Interviewer: What is the target, and where does the binder sit?

Designer: It is a YpoC-like domain-containing protein from Cytobacillus firmus. The site is a largely hydrophobic surface of helices and loops, against which an 85-residue minibinder lays its third helix. All structures and binding effects here are inferred by computation, not observed.

Interviewer: The target sequence is: MAVNQESLFAYQPLPPFLYEAAFYAGIPAVRPWENNANYIPVLFDEWAGQKNLLGMHFTNRDRKAALDPMKVSLGLFLQMLYWTNGKPVNLLSDSGELSIKPVNSKERLDFIFARPAFYHSYIQLSELIAEMEKQYMRMLALEKMKKKR

The starting binder, our first parent, is: MKFDPSFFEELDAFLDEVLKNSADNKELRKMAKELRKISKKLKKLIKKAEKNPSKKLKKEVDKLKLIVIFMYQQLKFLAIISKSQ

Co-folded model of the target and the binder:
């Protein structure tokens, strides 16, 4: 079968790490982790939508419907985490080596990976993302102060 | 990233592990089998392009590299989640 760009994008993975794929394949493309101020706010906006959807599913006690939004949201968090540190997402790396991260993020992520459709996992992920946003905003403020000097 | 013999050996080992650990997950098994098929196609195309370099072959190799890496990343992510369930 001949493969073209349209066929590649018709594949619907959760989450989409397309920027990382181009980078690791050695293909020139945008690198959001090198210009994260233009990309990370989009990730937080997408999370807001997923949070609303998840809130509804868990209110209805529908764990099956929550599974895919939880997978999408985990991908959003990983991108927030790694891109804030100036790095592409790398699922084989030890996220514990990242300098800008929520407290105990590796253990908390492992808990969520173990039971992604559980309400408590949704709460933990919500807390991780809120903590990640605070750390990201702190990093931006410090960079802004450096530029004014 | 280099697409050398060690890359393909590591990918094949990962795919074997996914197939061993995902007996009850038809979707994950389907992805692993498809990735192995495309990975073999990429390996052959790289050798062909090394013997007879051309602009057309380079573009085809780059397409397959992107697909293989993208599917590899997706399979890693889904395998981590599936193992824990």
């Amino acid at each position: 079968m001949a493969v073209n760009q349209e066929s590649l994008f018709a594949y619907q993975p959760l989450p989409p790490f397309l920027y990382e794929a181009a980078f690791y394949a050695g293909i020139p493309a945008v690198r959001p982790w090198e210009n994260n101020a233009n990309y990370i706010p989009v990730l937080f906006d997408e999370w807001a939508g997923q949070k609303n959807l998840l809130g509804m599913h868990f209110t209805n006690r529908d764990r099956k419907a929550a599974l895919d939004p939880m997978k999408v949201s985990l991908g959003l968090f990983l991108q927030m985490l790694y891109w804030t540190n100036g790095k592409p997402v790398n699922l084989l790396s030890d996220s514990g080596e990242l300098s800008i991260k929520p407290v105990n993020s590796k253990e908390r992520l492992d808990f969520i990976f173990a039971r992604p459709a559980f309400y408590h996992s949704y709460i933990q992920l919500s807390e991780l993302i809120a903590e990640m946003e605070k750390q990201y905003m702190r990093m931006l403020a410090l960079e802004k102060m450096k530029k004014k000097r | 990233m280099k697409f050398d013999p060690s890359f393909f050996e590591e990918l094949d080992a990962f795919l074997d592990e996914v197939l061993k650990n995902s007996a009850d997950n038809k979707e994950l098994r389907k992805m692993a089998k498809e990735l192995r098929k495309i990975s073999k196609k990429l390996k052959k195309l790289i050798k062909k392009a090394e013997k007879n370099p051309s602009k057309k072959l380079k573009k085809e190799v780059d397409k397959l590299k992107l697909i293989v890496i993208f599917m590899y990343q997706q399979l890693k992510f889904l395998a981590i989640i599936s193992k824990s369930q």

What does F77I do?

Designer: Binder Phe77 sits among target Phe17, Leu74, Leu78 and Leu91. With isoleucine, predicted binding is far weaker, and the binder has no reliable placement. A side chain that branches next to the backbone probably fits this hydrophobic pocket poorly. The parent stays, as it does unless a variant improves on it.

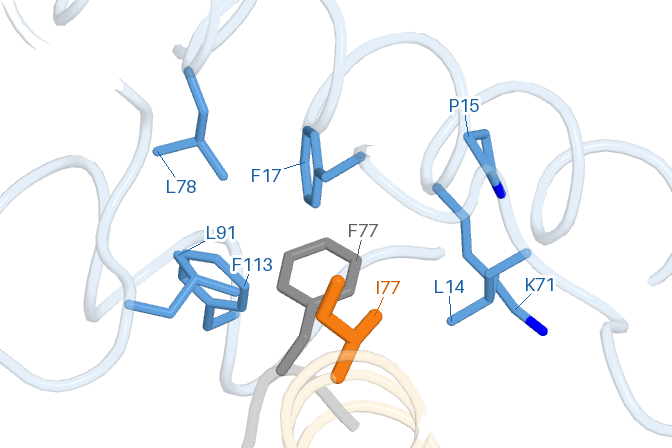
F77I near target Phe17, Leu78 and Leu91, with the old side chain gray, the new one orange and target residues blue. Throughout, dashed lines are the polar contacts of just the one model drawn; the discussion ignores those that don't recur across predictions.

Interviewer: What about Q73N?

Designer: Binder Gln73 rests against target Glu20 and Ala21. Predicted affinity is much lower. The pose becomes uncertain, so I can only infer that asparagine, one carbon shorter, holds its amide too far from the target.

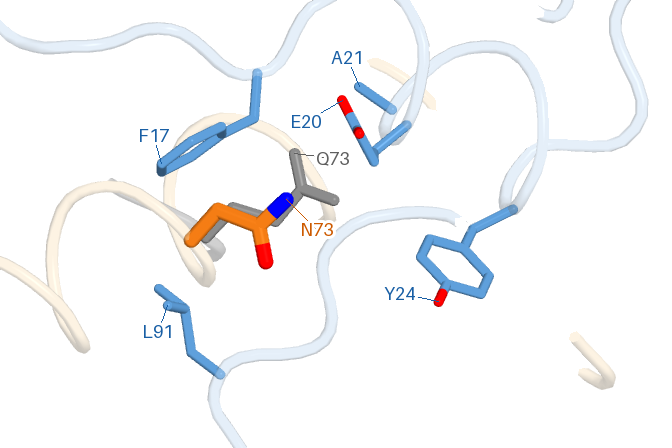
Q73N beside target Glu20, Ala21 and Leu91.

Interviewer: And F70E?

Designer: Binder Phe70 covers target Leu18 and Ala21. This variant is expected to be a weaker binder. Glutamate hydrogen-bonds to target Ser7 and still touches Leu18, but loses Ala21. The new bond probably cannot repay the cost of placing a charge against nonpolar surface.

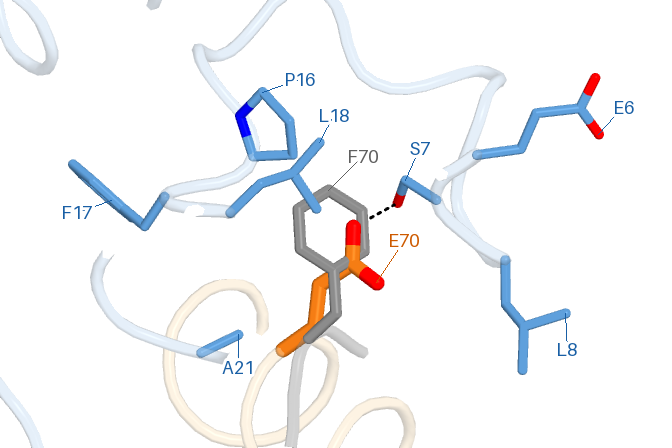
F70E with target Ser7, Leu18 and Ala21.

Interviewer: How does F77Y fare?

Designer: It adds a hydroxyl to the ring lying among target Phe17 and the pocket leucines. Predicted binding is much weaker, with no dependable pose. The hydroxyl may be hard to accommodate in a close, oily space.

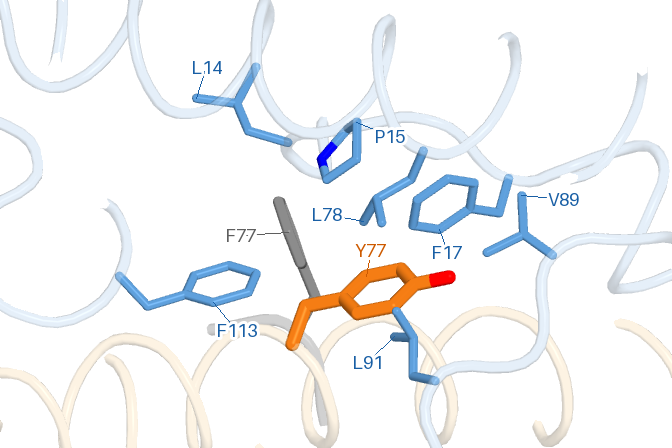
F77Y laid onto the parent's pose, near target Phe17, Leu78 and Leu91.

Interviewer: What happens with D62Y?

Designer: Binder Asp62 touches target Ile27 at one end of the interface. Predicted affinity is lower. Tyrosine still touches only Ile27. Elsewhere, binder Phe3 loses target Ala25, while binder Gln73 trades its packing for hydrogen bonds to the target backbone. These mixed changes do not clearly explain the result.

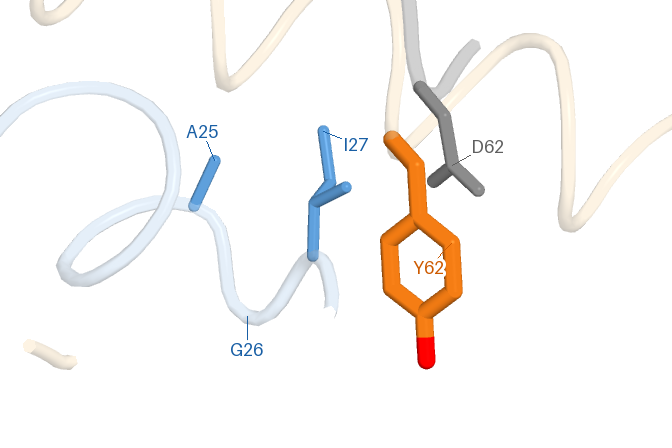
D62Y beside target Ala25, Gly26 and Ile27.

Interviewer: And F77M?

Designer: Methionine replaces the ring that meets target Phe17, Leu74, Leu78 and Leu91. The variant is expected to be a far weaker binder, and its placement is unresolved. Hydrophobicity alone seems insufficient here, and a flexible chain may fill the pocket less well.

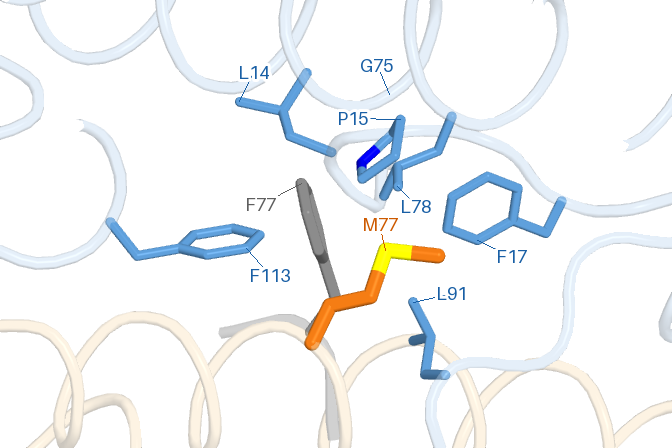
F77M overlaid on the parent's pose, with target Phe17, Leu78 and Leu91.

Interviewer: What about F77W?

Designer: That puts a larger ring system into the pocket binder Phe77 occupies. Predicted affinity is far lower, and no convincing complex emerges. Tryptophan is plausibly too bulky.

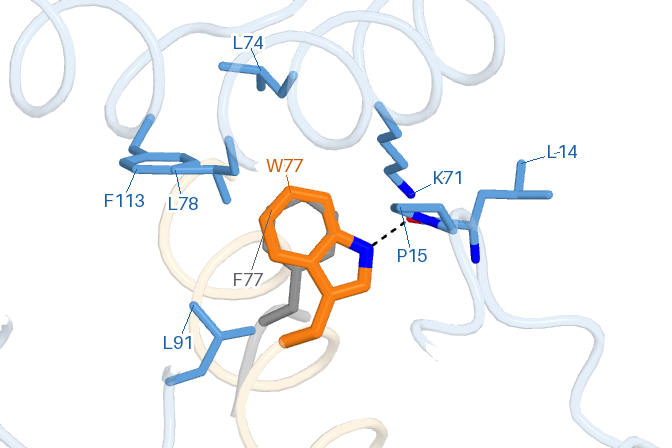
F77W among target Leu74, Leu78, Leu91 and Phe113.

Interviewer: What does L66F do?

Designer: Binder Leu66 lies on target Ala21, Ala22 and Ile27. Predicted binding is stronger, and this variant becomes the parent. Phenylalanine keeps those partners and reaches target Gln5 and Leu8, probably because the small alanines leave room for a broad ring. Binder Gln73 also shifts to hydrogen-bond with the backbone of target Val89 and Leu91, although the same shift accompanies D62Y, so the added packing is the likelier explanation.

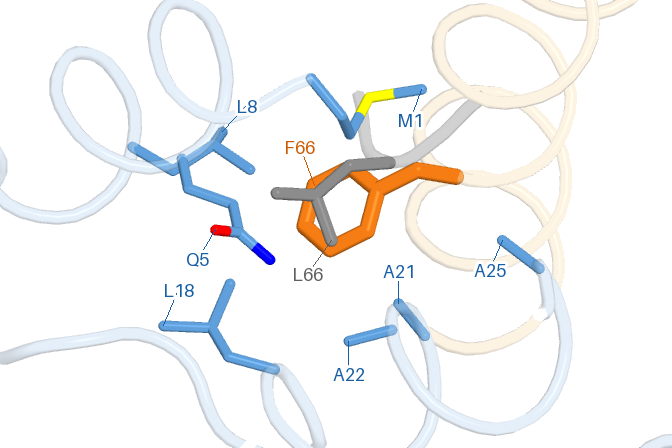
L66F with target Gln5, Leu8, Ala21 and Ala22.

Interviewer: On that parent, what about K76E?

Designer: Binder Lys76 leans on target Leu91. Reversing its charge makes predicted binding far weaker and leaves the pose in doubt. Lysine's long hydrocarbon stem may cover the leucine in a way the shorter glutamate cannot. The parent shows no salt bridge here to account for the loss.

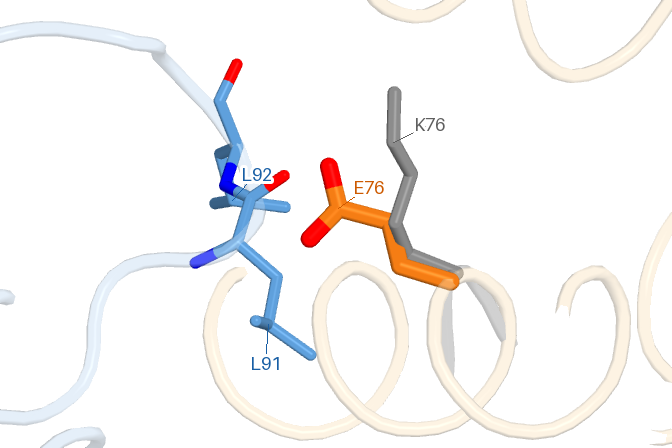
K76E laid onto the parent's pose, beside target Leu91 and Leu92.

Interviewer: And I81V?

Designer: Binder Ile81 contacts target Lys71, Leu74, Phe113 and Pro116. Predicted affinity is much lower. Valine keeps the others but no longer reaches Leu74, and binder Phe77 loses touch with target Gly75. Removing a single carbon seems to loosen the packing at this end of the helix.

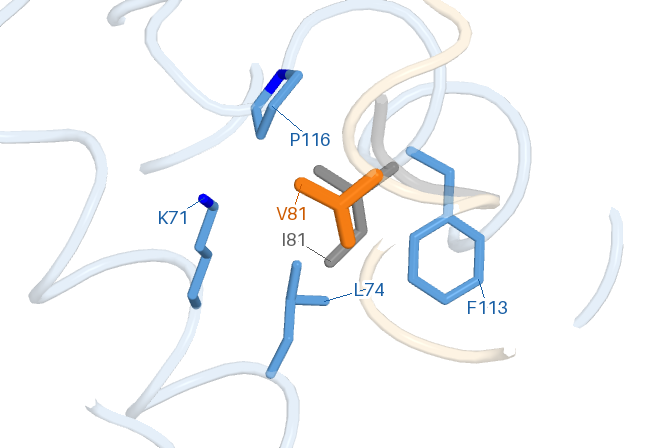
I81V among target Lys71, Leu74, Phe113 and Pro116.

Interviewer: What if M1V, I69F and I81V come together?

Designer: Binder Met1 touches target Tyr24 and Leu92, binder Ile69 touches target Ala21 and Tyr24, and binder Ile81 has the partners just described. The combination is expected to be a much weaker binder, with no trustworthy pose. I81V could account for that alone, so the other mutations cannot be judged.

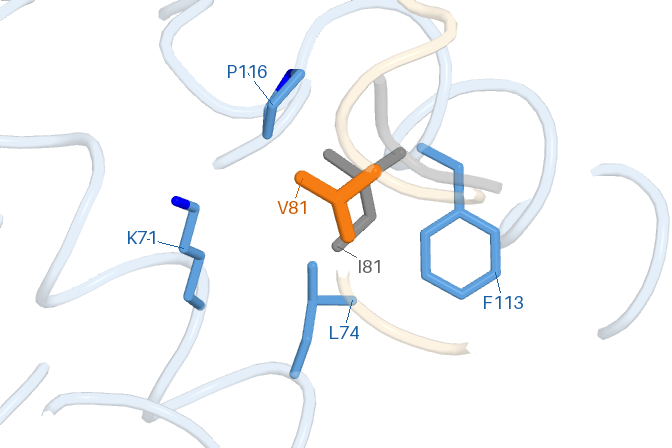
The combined variant's I81V mutation, with target Lys71, Leu74, Phe113 and Pro116.

Interviewer: How about I80F?

Designer: Binder Ile80 rests on target Phe113. Predicted binding is weaker. The new ring finds no additional partner, while binder Phe77 gains target Phe113 and loses Gly75. The extra bulk may disturb how its neighbor sits in the pocket.

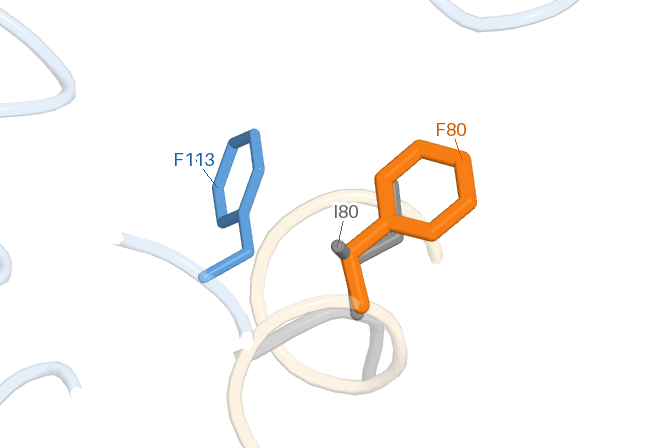
I80F beside target Phe113.

Interviewer: What does F70H do?

Designer: In this parent, binder Phe70 touches target Leu8, Pro15, Leu18 and Ala21. Predicted affinity is higher, so H70 joins F66 in the new parent. Histidine retains target Leu18 and Ala21, meets Pro13 and Leu14, and hydrogen-bonds to Tyr11 and the backbone of Leu14 and Pro16. Binder Ile67 and Met71 also settle against target Tyr11. A compact ring with polar nitrogens likely suits this loop, which offers both nonpolar side chains and exposed backbone.

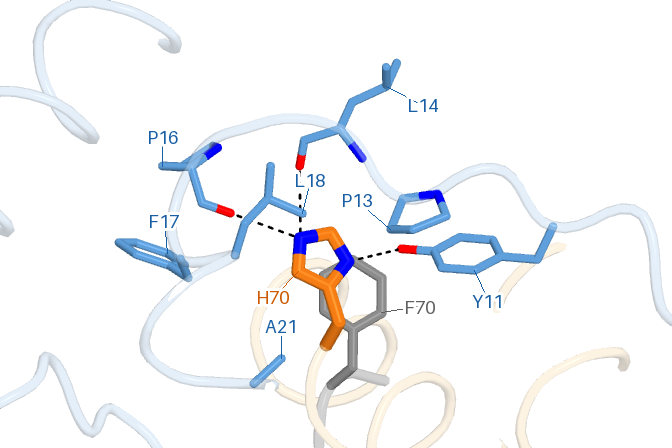
F70H with target Tyr11, Leu14, Pro16 and Leu18.

Interviewer: And K83R?

Designer: Binder Lys83 has no lasting contact with the target. Predicted binding is essentially unchanged, and the parent keeps lysine. Arginine finds no partner either, as might be expected of a like-for-like swap outside the interface.

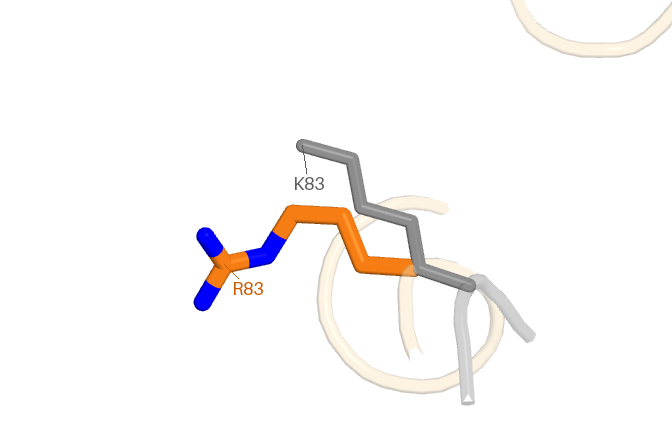
K83R, with no target residue near enough to be drawn.

Interviewer: What about S84G?

Designer: Binder Ser84, in the terminal loop, hydrogen-bonds to the backbone of target Phe113 and Ala114. Predicted affinity stays about the same, and serine is retained. Glycine only grazes those residues, suggesting that these bonds at the chain's end contribute little.

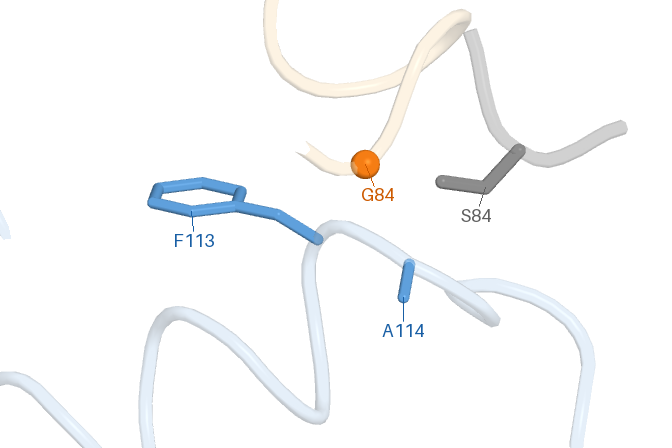
S84G near target Phe113 and Ala114, with the old binder laid onto the new pose.

Interviewer: What happens with M31R, F77L and I80L together?

Designer: Binder Met31, on the second helix, makes no steady contact. Binder Phe77 fills the pocket of target Phe17, Leu74, Gly75, Leu78 and Leu91, and binder Ile80 meets target Phe113. This variant is expected to be a stronger binder, and all three mutations carry forward.

Binder Arg31 stays out of contact, Leu77 touches target Phe17, Leu78 and Phe113, and binder Leu80 keeps target Phe113. Binder Gln74 gains hydrogen bonds to the backbone of target Leu14 and Pro15, and binder Gln73 reaches target Phe17. The leucines may let the helix seat differently, but no single mutation can take the credit. In this setting, position 77 evidently need not be aromatic.

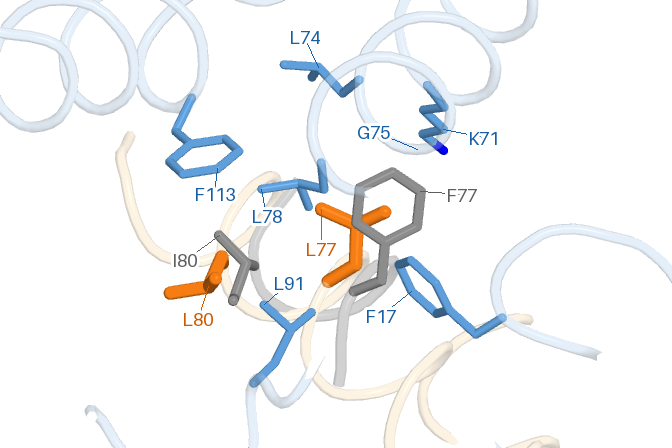
F77L and I80L with target Phe17, Leu78 and Phe113.

Interviewer: And I67M, Q74L and L77Y together?

Designer: Binder Ile67 touches target Leu8 and Tyr11, binder Gln74 bonds to the target backbone from Leu14 to Pro16, and binder Leu77 occupies the pocket. Predicted binding is far weaker. In the binder, Met67 loses steady contact and Leu74, whose side chain cannot hydrogen-bond, only brushes the loop. Binder Tyr77 packs extensively and bonds to the backbone of target Lys71 and Gly75. The lost grip on the loop may outweigh that, though tyrosine at 77 also fares poorly alone, and the effects cannot be separated.

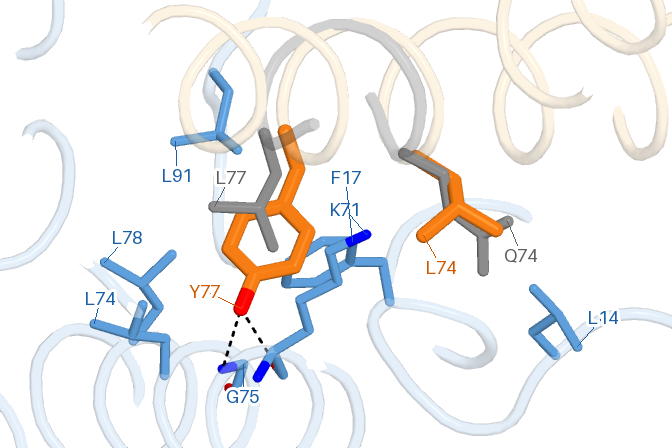
L77Y and Q74L near target Phe17, Lys71, Gly75 and Leu78.

Interviewer: How does H70I fare?

Designer: Binder His70 hydrogen-bonds to target Tyr11 and the backbone of Leu14 and Pro16. With isoleucine, predicted affinity is lower. It touches target Leu8, Pro16, Leu18 and Ala21 but makes none of those bonds, and binder Gln74 loses its bond to Pro16. This supports the idea that the loop favors polar partners along with packing.

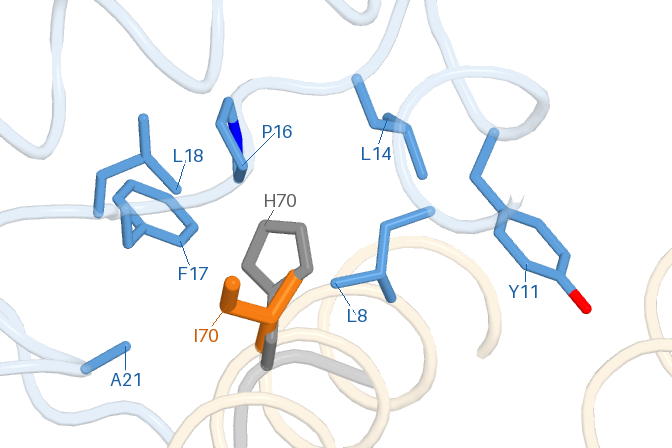
H70I with target Leu8, Tyr11, Pro16 and Leu18.

Interviewer: What about F66Y?

Designer: Binder Phe66 now lies against target Pro13, Ala21, Ala22 and Ile27. Predicted binding is about equal, so phenylalanine stays. Tyrosine keeps all but Pro13 and adds no hydrogen bond, suggesting that the ring does the work.

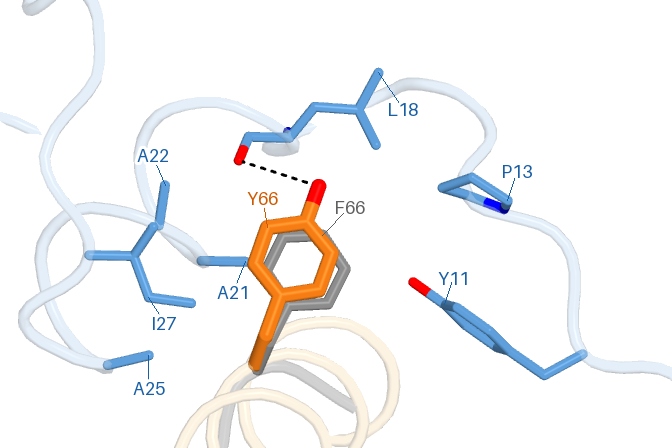
F66Y beside target Pro13, Ala21, Ala22 and Ile27.

Interviewer: Which design comes out best overall?

Designer: The one carrying M31R, L66F, F70H, F77L and I80L. Its predicted binding is far stronger than the starting design's, and its interface is modelled with confidence.

Its sequence is: MKFDPSFFEELDAFLDEVLKNSADNKELRKRAKELRKISKKLKKLIKKAEKNPSKKLKKEVDKLKFIVIHMYQQLKLLALISKSQ

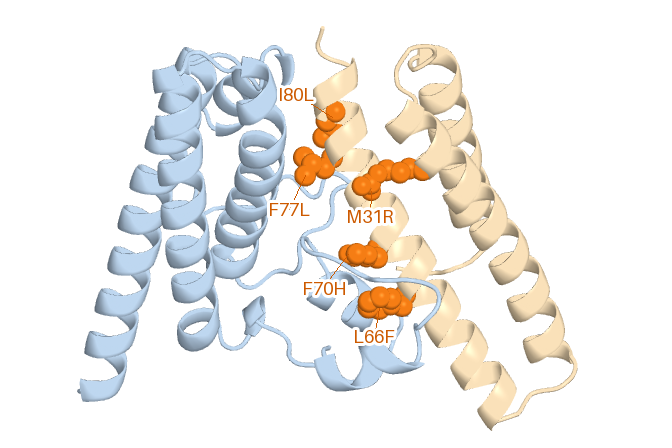
The final complex, with the target pale blue, the binder pale orange and side chains that differ from the start as orange spheres.

Interviewer: So what does this target want from a binder?

Designer: The predictions favor a helix that combines closely fitted hydrophobic side chains with neutral polar groups reaching the target's loops. At binder position 66, they favor an aromatic ring over target Ala21, Ala22 and Ile27. In the middle, binder His70 and Gln74 bond to the target loop around Leu14, while binder Gln73 appears to need its full length to reach the backbone of target Val89 and Leu91. Binder Lys76 lies against that same Leu91.

Farther along, shape seems decisive. Binder position 77 accepts phenylalanine, or leucine in the company of Leu80 and Arg31, and position 81 favors isoleucine, which reaches target Leu74.

The predictions argue against isoleucine, methionine, tyrosine or tryptophan at binder position 77, glutamate at 70 or 76, and shortening 73 or 81. They also disfavor tyrosine at 62, phenylalanine at 80 and trading His70 for isoleucine. The mutations at 83 and 84 make little predicted difference, so attention belongs mainly on the helix face from 66 to 81.